The target is a type II toxin-antitoxin system RelE/ParE family toxin from Paraburkholderia.

Target sequence: MLSIAAERYVDAIVDFCMSLQTFAARGVAREDLLPGLRITHFRKRAIIAYLLDDETVSIVGVFFGGHDYETALGSEEG

Starting antibody Fv sequence: VH: EVQLVESGGGLVQPGGSLRLSCAASGFDFNNNLVTWVRQAPGKGLEWIGYIYGADGNTYYASWAKSRSTISRDTSKNTVYLQMGSLRAEDMAVYYCARFDLDDMMGLDAWGQGTTVTVSS VL: AIRMTQSPSSFSASTGDRVTITCQASESVGFRVSWYQQKPGKAPKLLIYYADDLESGVPSRFSGSGSGTDFTLTISSLQPEDFATYYCAQRTSSTELETVFGGGTKVEIK

This is the structural model for those sequences.
């Protein structure tokens, strides 16, 4: 069972991710890590990695704290 | 140090038009919606619409859609509101405000407003 | 069209009073409600976002609560600088981000 604060934070992340449907051109393109990859931040706590493929936005990962998302995403190229 | 400064208010005649400017600094247009909100004397806040800085796409309140145009000049970091067919009810203080898409908090930075007076 | 019904429209209060202001959305908006304070001649200032998160620099005497359709702003002990008009606002969806303001609540000195 999530607390009310945790429930709101999860809902806020989902809300943010849904907004990417309309405002997908934000963040920083990281084609060097994965074709079509973009990185954005939610409230300085979370890094949202997503793929922008024409009309489709796909969430690839959500990374918290100082996690090295670049290594996690780049390891798939090996 | 986010700042927004409106200008271009003044006296206009009924049936005329307005063109307001919002000079922005301290934030990246790409991650933000620059929004226009107005307030008639003694009345509440009324949302007009926004422009998405990254691609220039706009979205308007249904009442404003037919007579309003929001645009941007990225080289000047400035957003504009043009509104035609002005009436007495358009007399208001016009604010620009920022919605930060990274935070989704709401309108967290506002300009001081510019006043439009409609009279004959 | 989605509406925010804010109540009361105005009231008088004294310094030290506990103040409660309510908003009701015409349909469920999850936690997508924010609260603004506006003093005469000034631009609005964001106080609360996402139903009950305080904006940076907002005193802890301000709190928000609610989800779905019913939302409340509370000032636990009213201070002289808190006499102002308060607006709730909703975002109509996660994708369009239109803001709909309530009608405002004026808090006057008694």
């Amino acid at each position: 069972m999530l607390s009310i604060a945790a429930e709101r934070y999860v809902d806020a992340i989902v809300d943010f991710c849904m907004s990417l449907q309309t405002f997908a051109a934000r963040g920083v393109a990281r084609e060097d890590l994965l074709p079509g990859l973009r990185i954005t931040h939610f409230r300085k706590r979370a890094i949202i990695a997503y793929l922008l493929d024409d009309e489709t936005v796909s969430i690839v990962g959500v990374f918290f704290g100082g996690h090295d998302y670049e290594t996690a995403l780049g390891s798939e190229e090996g | 140090e986010v700042q927004l400064v409106e200008s271009g208010g003044g006296l206009v005649q009924p049936g005329g038009s307005l063109r307001l400017s919002c000079a922005a600094s301290g934030f990246d247009f790409n991650n933000n919606l620059v929004t226009w909100v107005r307030q008639a004397p003694g009345k509440g806040l009324e949302w007009i619409g926004y422009i998405y800085g990254a691609d220039g796409n706009t979205y308007y309140a249904s009442w404003a859609k037919s007579r309003s145009t929001i645009s941007r000049d990225t080289s000047k970091n400035t957003v504009y509101l043009q509104m035609g067919s002005l009436r007495a009810e358009d007399m208001a203080v016009y604010y620009c405000a920022r919605f930060d898409l990274d935070d989704m908090m709401g309108l967290d930075a506002w300009g001081q407003g510019t006043t439009v007076t409609v009279s004959s | 069209a989605i509406r925010m019904t804010q109540s009361p429209s105005s009231f008088s209060a004294s310094t030290g009073d506990r103040v409660t202001i309510t908003c009701q959305a015409s349909e469920s908006v999850g936690f997508r409600v924010s609260w603004y304070q506006q003093k005469p001649g000034k631009a609005p200032k964001l106080l609360i976002y996402y139903a009950d998160d305080l904006e940076s620099g907002v005193p802890s005497r301000f709190s928000g609560s609610g989800s779905g359709t019913d939302f409340t702003l509370t000032i636990s002990s009213l201070q002289p600088e808190d006499f102002a008009t308060y607006y709730c606002a909703q975002r109509t969806s996660s994708t369009e981000l239109e803001t709909v303001f309530g009608g405002g609540t004026k808090v006057e000195i008694k």

Every structure and binding effect described here is a computational prediction, not a measurement.

The first mutant changed H:Leu101 to Gln and L:Tyr49 to Ile (H: and L: mark the heavy and light chains, each numbered sequentially; target residues have no prefix). The leucine, in CDR-H3, lay against Phe23 and Arg26, and the framework tyrosine against Arg43. There was reason to expect that the pair made binding neither stronger nor weaker, so the starting design remained the current lead. The glutamine only grazed the target, but the isoleucine still met Arg43, and a new salt bridge from H:Asp103 to Arg43 may have offset the loss.

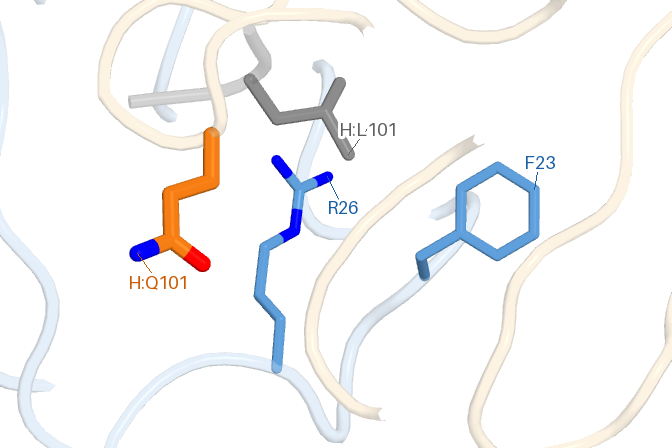
H:Leu101 to Gln beside Phe23 and Arg26, with the old side chain gray, the new one orange and target residues blue. Here and below, any dashes link polar atoms that lie close in one sampled model; the text follows the consensus of the predictions, so the two can differ.

The next mutant combined L:Tyr49 to Asp with L:Asp52 to Glu. The tyrosine rested on Arg43, while the CDR-L2 aspartate formed a salt bridge with Arg8. Against the current lead, this pair likely won on binding, and both substitutions were kept. L:Glu52 preserved the bridge, and L:Asp49 had no lasting contact. Extra negative charge near these arginines, or glutamate's longer reach, may have helped, though the contacts offered no clear explanation.

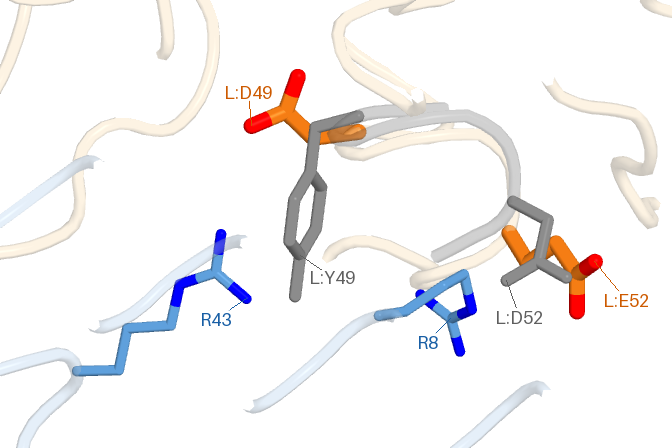
L:Asp52 to Glu and L:Tyr49 to Asp, with Arg8 and Arg43.

L:Tyr50 to Trp came with L:Arg91 to His. The CDR-L2 tyrosine sat on the helical residues Asp11 and Ala12, hydrogen bonding to the former, and the CDR-L3 arginine paired with Asp15. For this mutant, binding was expected to be weaker than the current lead's. Tryptophan covered more of the helix but lost the bond to Asp11, and histidine let go of Asp15. Added surface apparently did not make up for polar partners to these acidic residues.

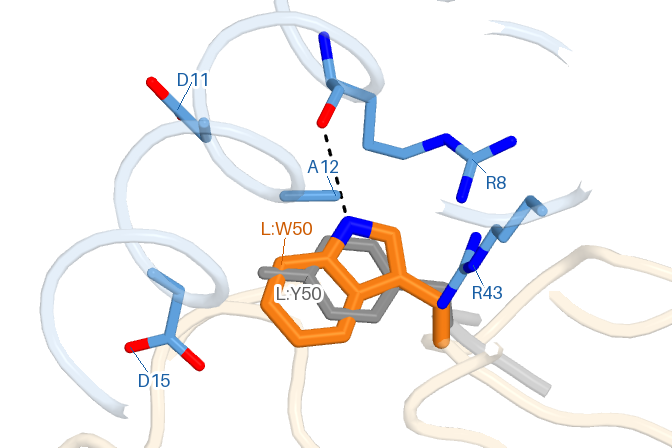
L:Tyr50 to Trp among Arg8, Asp11, Ala12, Asp15 and Arg43.

H:Asp103 to Ala was paired with L:Asp53 to Ile. The former aspartate held Arg43 through its own backbone, and the latter formed salt bridges with Arg8 and Arg43. Versus the current lead, the mutant was predicted to bind about equally well and was not kept. Alanine retained the backbone bond, while isoleucine traded the salt bridges for packing against Arg8. New contacts elsewhere, including H:Met105 against Arg43, may have compensated.

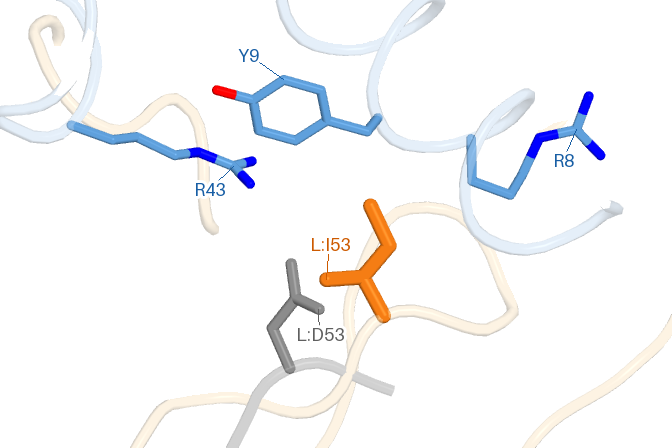
L:Asp53 to Ile near Arg8, Tyr9 and Arg43.

Next came H:Ala54 to Gly and H:Asp103 to Gln. The CDR-H2 alanine just brushed Ala25, and the aspartate offered Arg43 only its backbone. There was reason to expect that these substitutions strengthened binding, and the mutant became the current lead. Glutamine kept the backbone bond and also lay against Arg43. Glycine remained marginal, but nearby H:Tyr52 gained packing with Ala25 and a hydrogen bond to the Phe23 backbone. Either glutamine's longer side chain or a more pliable CDR-H2 could have been responsible.

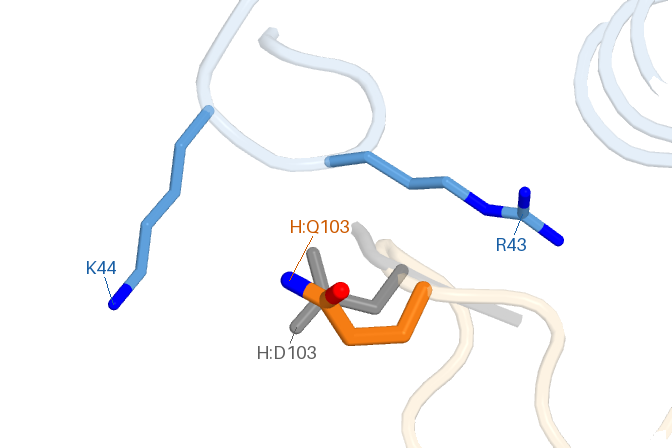
H:Asp103 to Gln beside Arg43 and Lys44.

Another mutant changed H:Tyr50 to Asn and L:Phe31 to Trp. The CDR-H2 tyrosine leaned on Phe23, and the CDR-L1 phenylalanine spanned Glu7, Arg8 and Asp11. Against the current lead, the pair likely lost on binding. Tryptophan touched the same residues as its predecessor, whereas asparagine made no stable contact. The simplest inference was that Phe23 missed its aromatic neighbor, although neither substitution was tested alone.

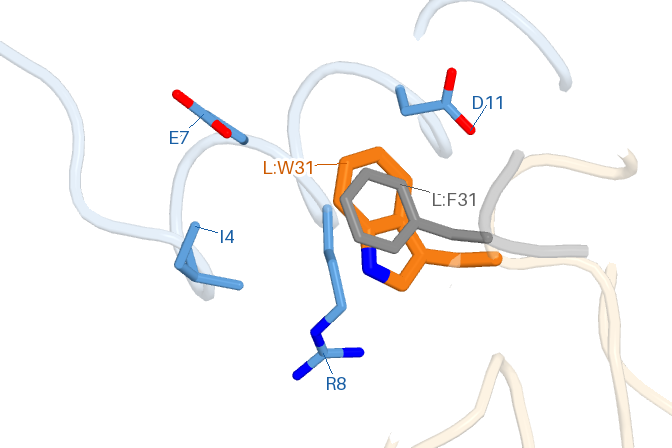
L:Phe31 to Trp with Ile4, Glu7, Arg8 and Asp11.

H:Tyr52 to Arg was tried with L:Ser94 to Asp. The CDR-H2 tyrosine both packed against Phe23 and Ala25 and hydrogen bonded to their backbone, while the CDR-L3 serine touched Asp15. For this mutant, expected binding was far weaker than the current lead's. The complex could not be modelled reliably, so there were no new contacts to interpret. On chemical grounds, removing the ring from Phe23 and placing a negative charge beside Asp15 were both plausible costs.

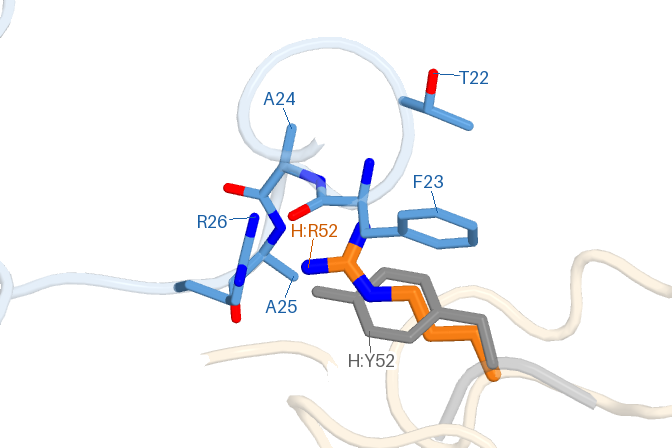
H:Tyr52 to Arg, laid onto the earlier design's pose, with the target from Thr22 to Arg26.

H:Tyr52 to Asp then accompanied H:Gln103 to Tyr, replacing the ring on Phe23 and Ala25 and the glutamine along Arg43. Versus the current lead, this combination was predicted to bind worse. H:Tyr103 kept the Arg43 contacts and reached Lys44 too, but H:Asp52 scarcely met Phe23. A short, charged side chain probably suited that nonpolar ring poorly, outweighing anything gained in CDR-H3.

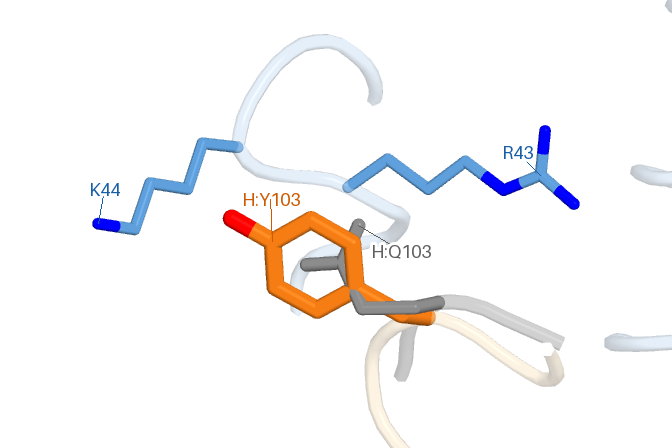
H:Gln103 to Tyr beside Arg43 and Lys44.

L:Tyr50 to Gly was made alone. In the current lead, this tyrosine covered Asp11 and Ala12, hydrogen bonded to Asp15 and used its backbone to bond to Arg8. There was reason to expect that the substitution weakened binding. Only the backbone bond survived. With nothing else changed, the cost could be assigned to this position, most likely to losing the ring's packing and the hydroxyl's hydrogen bond.

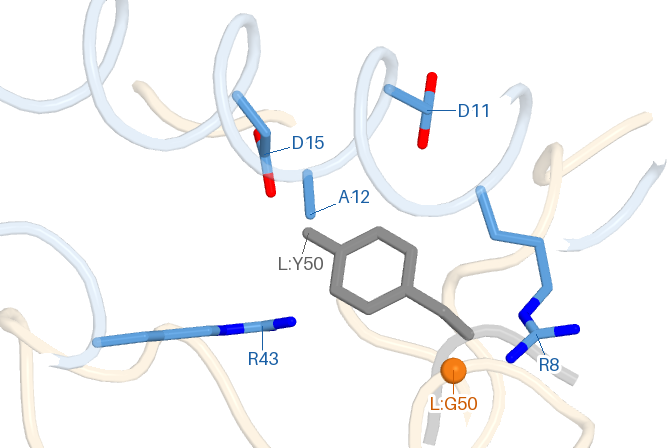
L:Tyr50 to Gly among Arg8, Asp11, Ala12, Asp15 and Arg43.

H:Asp102 to Trp was also a single substitution. This CDR-H3 aspartate formed a salt bridge with Arg26 and a backbone-to-backbone hydrogen bond with Arg43. Against the current lead, tryptophan likely lost on binding by a wide margin. The backbone bond remained, but the bridge disappeared and the large ring found no packing in return. Poorly accommodated bulk may have mattered as much as the missing charge, or more.

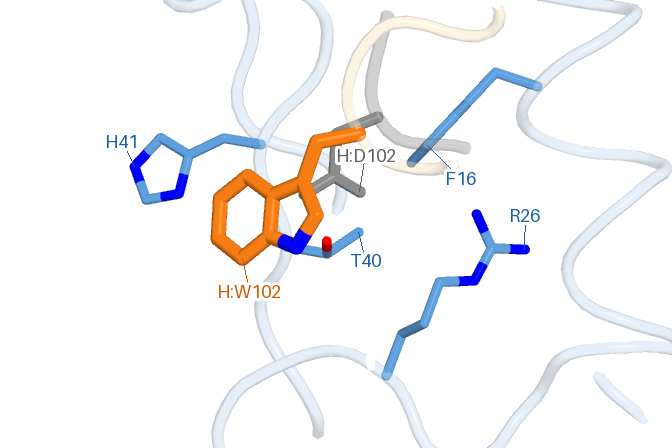
H:Asp102 to Trp near Phe16, Arg26, Thr40 and His41.

The following mutant carried H:Asn31 to Phe and H:Leu101 to Ile. The CDR-H1 asparagine grazed Arg26, while the leucine packed against Phe23 and Arg26 and bonded to the latter through its backbone. Here binding was expected to be far weaker than the current lead's. Phenylalanine made only glancing contacts, isoleucine kept the packing without the bond, and H:Tyr52 lost part of its hold. Bulk at H:31 or isoleucine's branching near the backbone may have displaced the loops. The missing Arg26 bond alone seemed insufficient, since the earlier glutamine mutant had lost it too and tied.

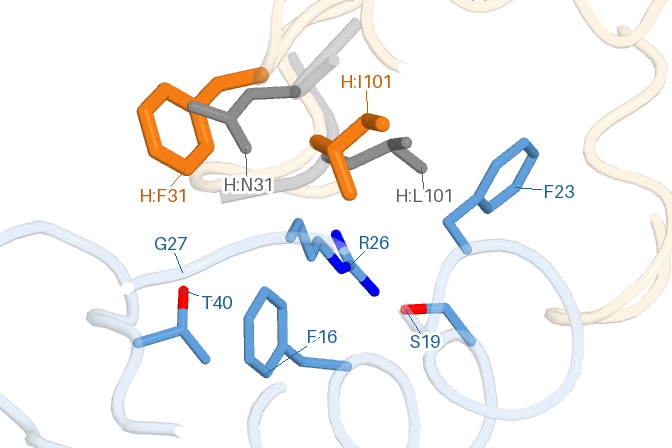
H:Leu101 to Ile and H:Asn31 to Phe, with Phe16, Ser19, Phe23, Arg26, Gly27 and Thr40.

H:Tyr52 to Val was combined with H:Met105 to Trp. The tyrosine held Phe23 and Ala25, and the CDR-H3 methionine rested on Arg43. Versus the current lead, the mutant was computed to bind worse. Valine still touched Phe23 but could not supply the hydrogen bonds, and H:Leu33, H:Tyr50 and L:Leu97 all lost their packing there. Tryptophan hardly met Arg43. Nonpolar character alone at H:52 seemed insufficient to hold the cluster around Phe23 together, though the tryptophan may have shared the blame.

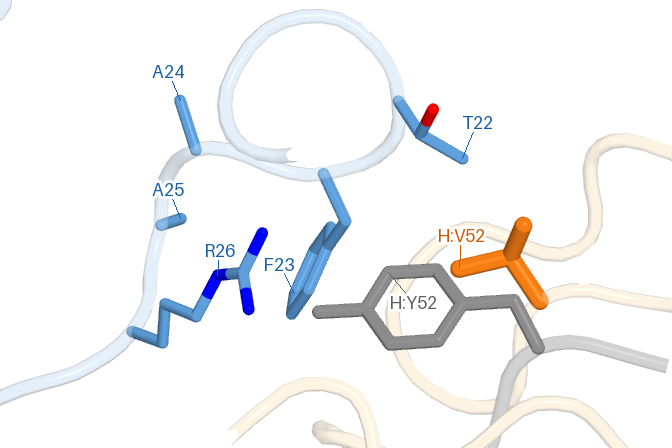
H:Tyr52 to Val with Thr22, Phe23, Ala24, Ala25 and Arg26.

H:Asn31 to Ser changed only the asparagine that grazed Arg26. There was reason to expect that this made binding stronger, and serine was carried into the current lead. It packed against Arg26, and neighboring H:Asn30 settled against Ala25. The smaller side chain probably let CDR-H1 approach the target loop more closely, a reading consistent with the poor showing of the mutant that had phenylalanine here.

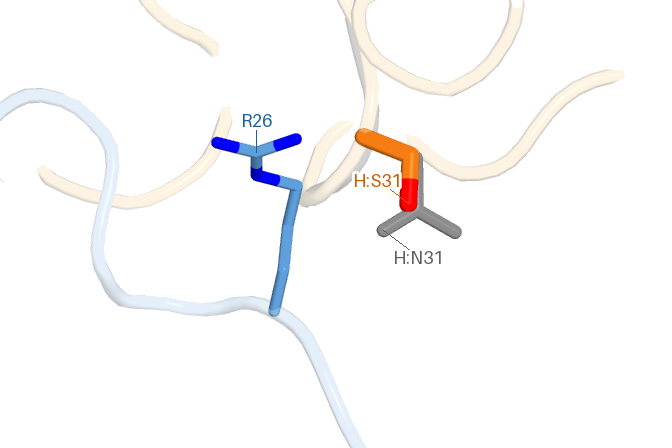
H:Asn31 to Ser beside Arg26.

L:Asp49 to Tyr, a return to the starting residue, came with L:Tyr50 to Gly. The aspartate had no lasting contact, while L:Tyr50 engaged Asp11, Ala12 and Asp15. Against the current lead, the pair likely lost on binding. The restored tyrosine lay against Arg43, but glycine merely brushed Arg8. As when glycine was tried alone, uncovering the helix was the probable cost, and a ring next door did not appear to replace the missing one.

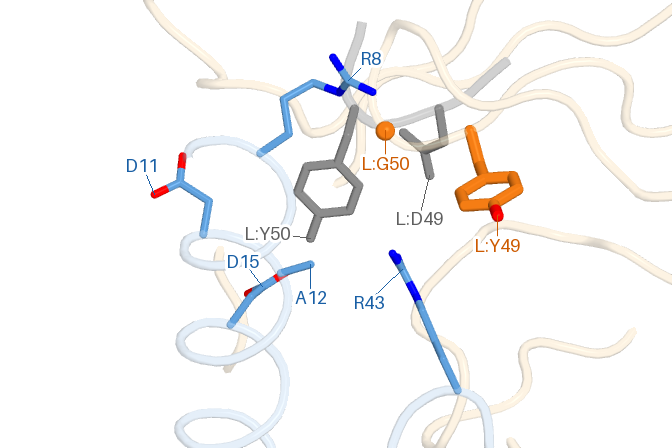
L:Tyr50 to Gly and L:Asp49 to Tyr, with Arg8, Asp11, Ala12, Asp15 and Arg43.

L:Ser93 to Pro and L:Glu96 to Arg altered CDR-L3 residues that had no consistent contact with the target. For this mutant, expected binding was on par with the current lead's, and it was set aside. Proline skimmed Asp15 and arginine skimmed Phe23, while L:Arg32 gained contacts, including a salt bridge to Asp11. Both substituted positions seemed peripheral enough to tolerate large chemical changes.

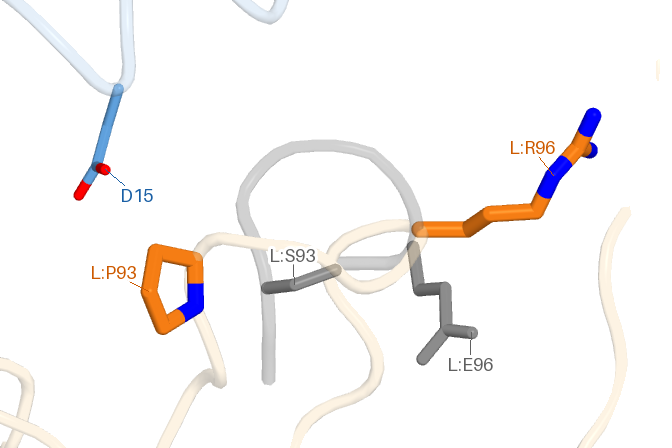
L:Glu96 to Arg and L:Ser93 to Pro, with Asp15.

H:Asp102 to Ser was paired with L:Arg32 to Tyr. The aspartate touched Phe16, bridged to Arg26 and bonded backbone to backbone with Arg43, and the CDR-L1 arginine bridged to Asp15. Versus the current lead, the mutant was predicted to bind about equally well and was not kept. Both bridges went, but serine retained the backbone bond, and tyrosine packed against Asp15 and bonded to the Asp11 backbone. This suggested that small size at H:102 mattered more than charge, unless the tyrosine concealed a loss.

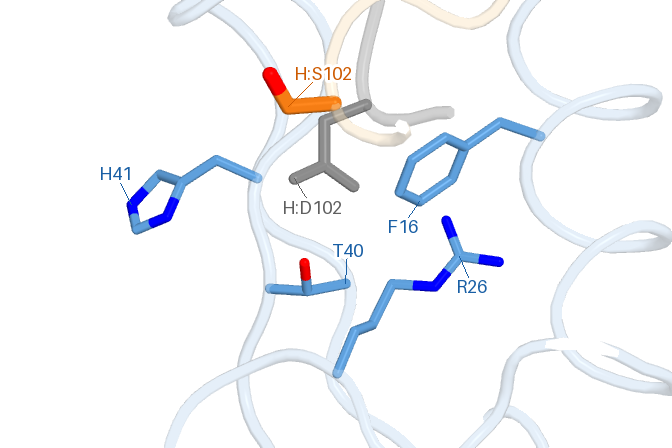
H:Asp102 to Ser near Phe16, Arg26, Thr40 and His41.

The best design overall therefore carried L:Tyr49 to Asp, L:Asp52 to Glu, H:Ala54 to Gly, H:Asp103 to Gln and H:Asn31 to Ser. It was predicted to bind far better than the starting design, with moderate confidence in the modelled interface.

Final sequence: VH: EVQLVESGGGLVQPGGSLRLSCAASGFDFNSNLVTWVRQAPGKGLEWIGYIYGGDGNTYYASWAKSRSTISRDTSKNTVYLQMGSLRAEDMAVYYCARFDLDQMMGLDAWGQGTTVTVSS VL: AIRMTQSPSSFSASTGDRVTITCQASESVGFRVSWYQQKPGKAPKLLIDYAEDLESGVPSRFSGSGSGTDFTLTISSLQPEDFATYYCAQRTSSTELETVFGGGTKVEIK

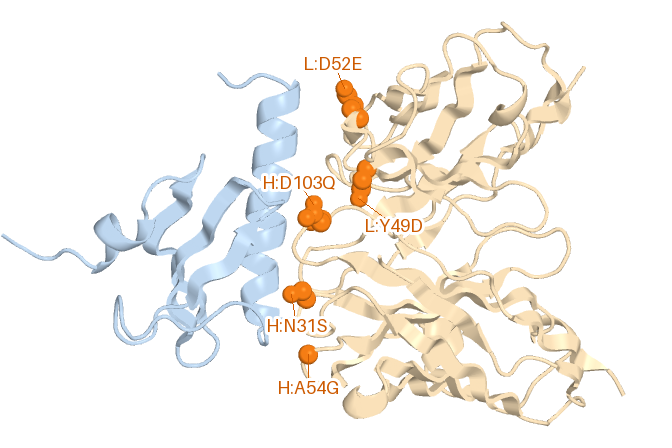
The whole final complex, with the target pale blue, the binder pale orange and side chains that differ from the start as orange spheres.

Around the target's Phe23 loop, the predictions favored a nonpolar cradle of H:Leu33, H:Tyr50, H:Tyr52, H:Leu101 and L:Leu97. Tyrosine at H:52 supplied both a ring and hydrogen bonds to the target backbone, and every mutant replacing it fared worse, although each carried a second substitution. Beside Arg26, a small serine at H:31 was the only improvement traced to a single change.

Near Arg43, they favored CDR-H3 backbone hydrogen bonds, a compact residue at H:102 and packing from H:Gln103 and H:Met105, with H:Met104 against Asp15, Phe16 and Phe42. Along the helix, they favored tyrosine at L:50 and a basic or hydrogen-bonding partner for Asp15. L:Phe31 and the acidic L:Glu52 and L:Asp53 met Arg8, though the charge at L:53 appeared negotiable.

The predictions argued against bulky rings at H:102 and probably H:31, against removing the tyrosines at H:50, H:52 and L:50, and more tentatively against an acid facing Asp15. Larger side chains did not reliably help even when they touched more of the target, so the favored pattern was to preserve the aromatic contacts and keep the residues at H:31 and H:102 small.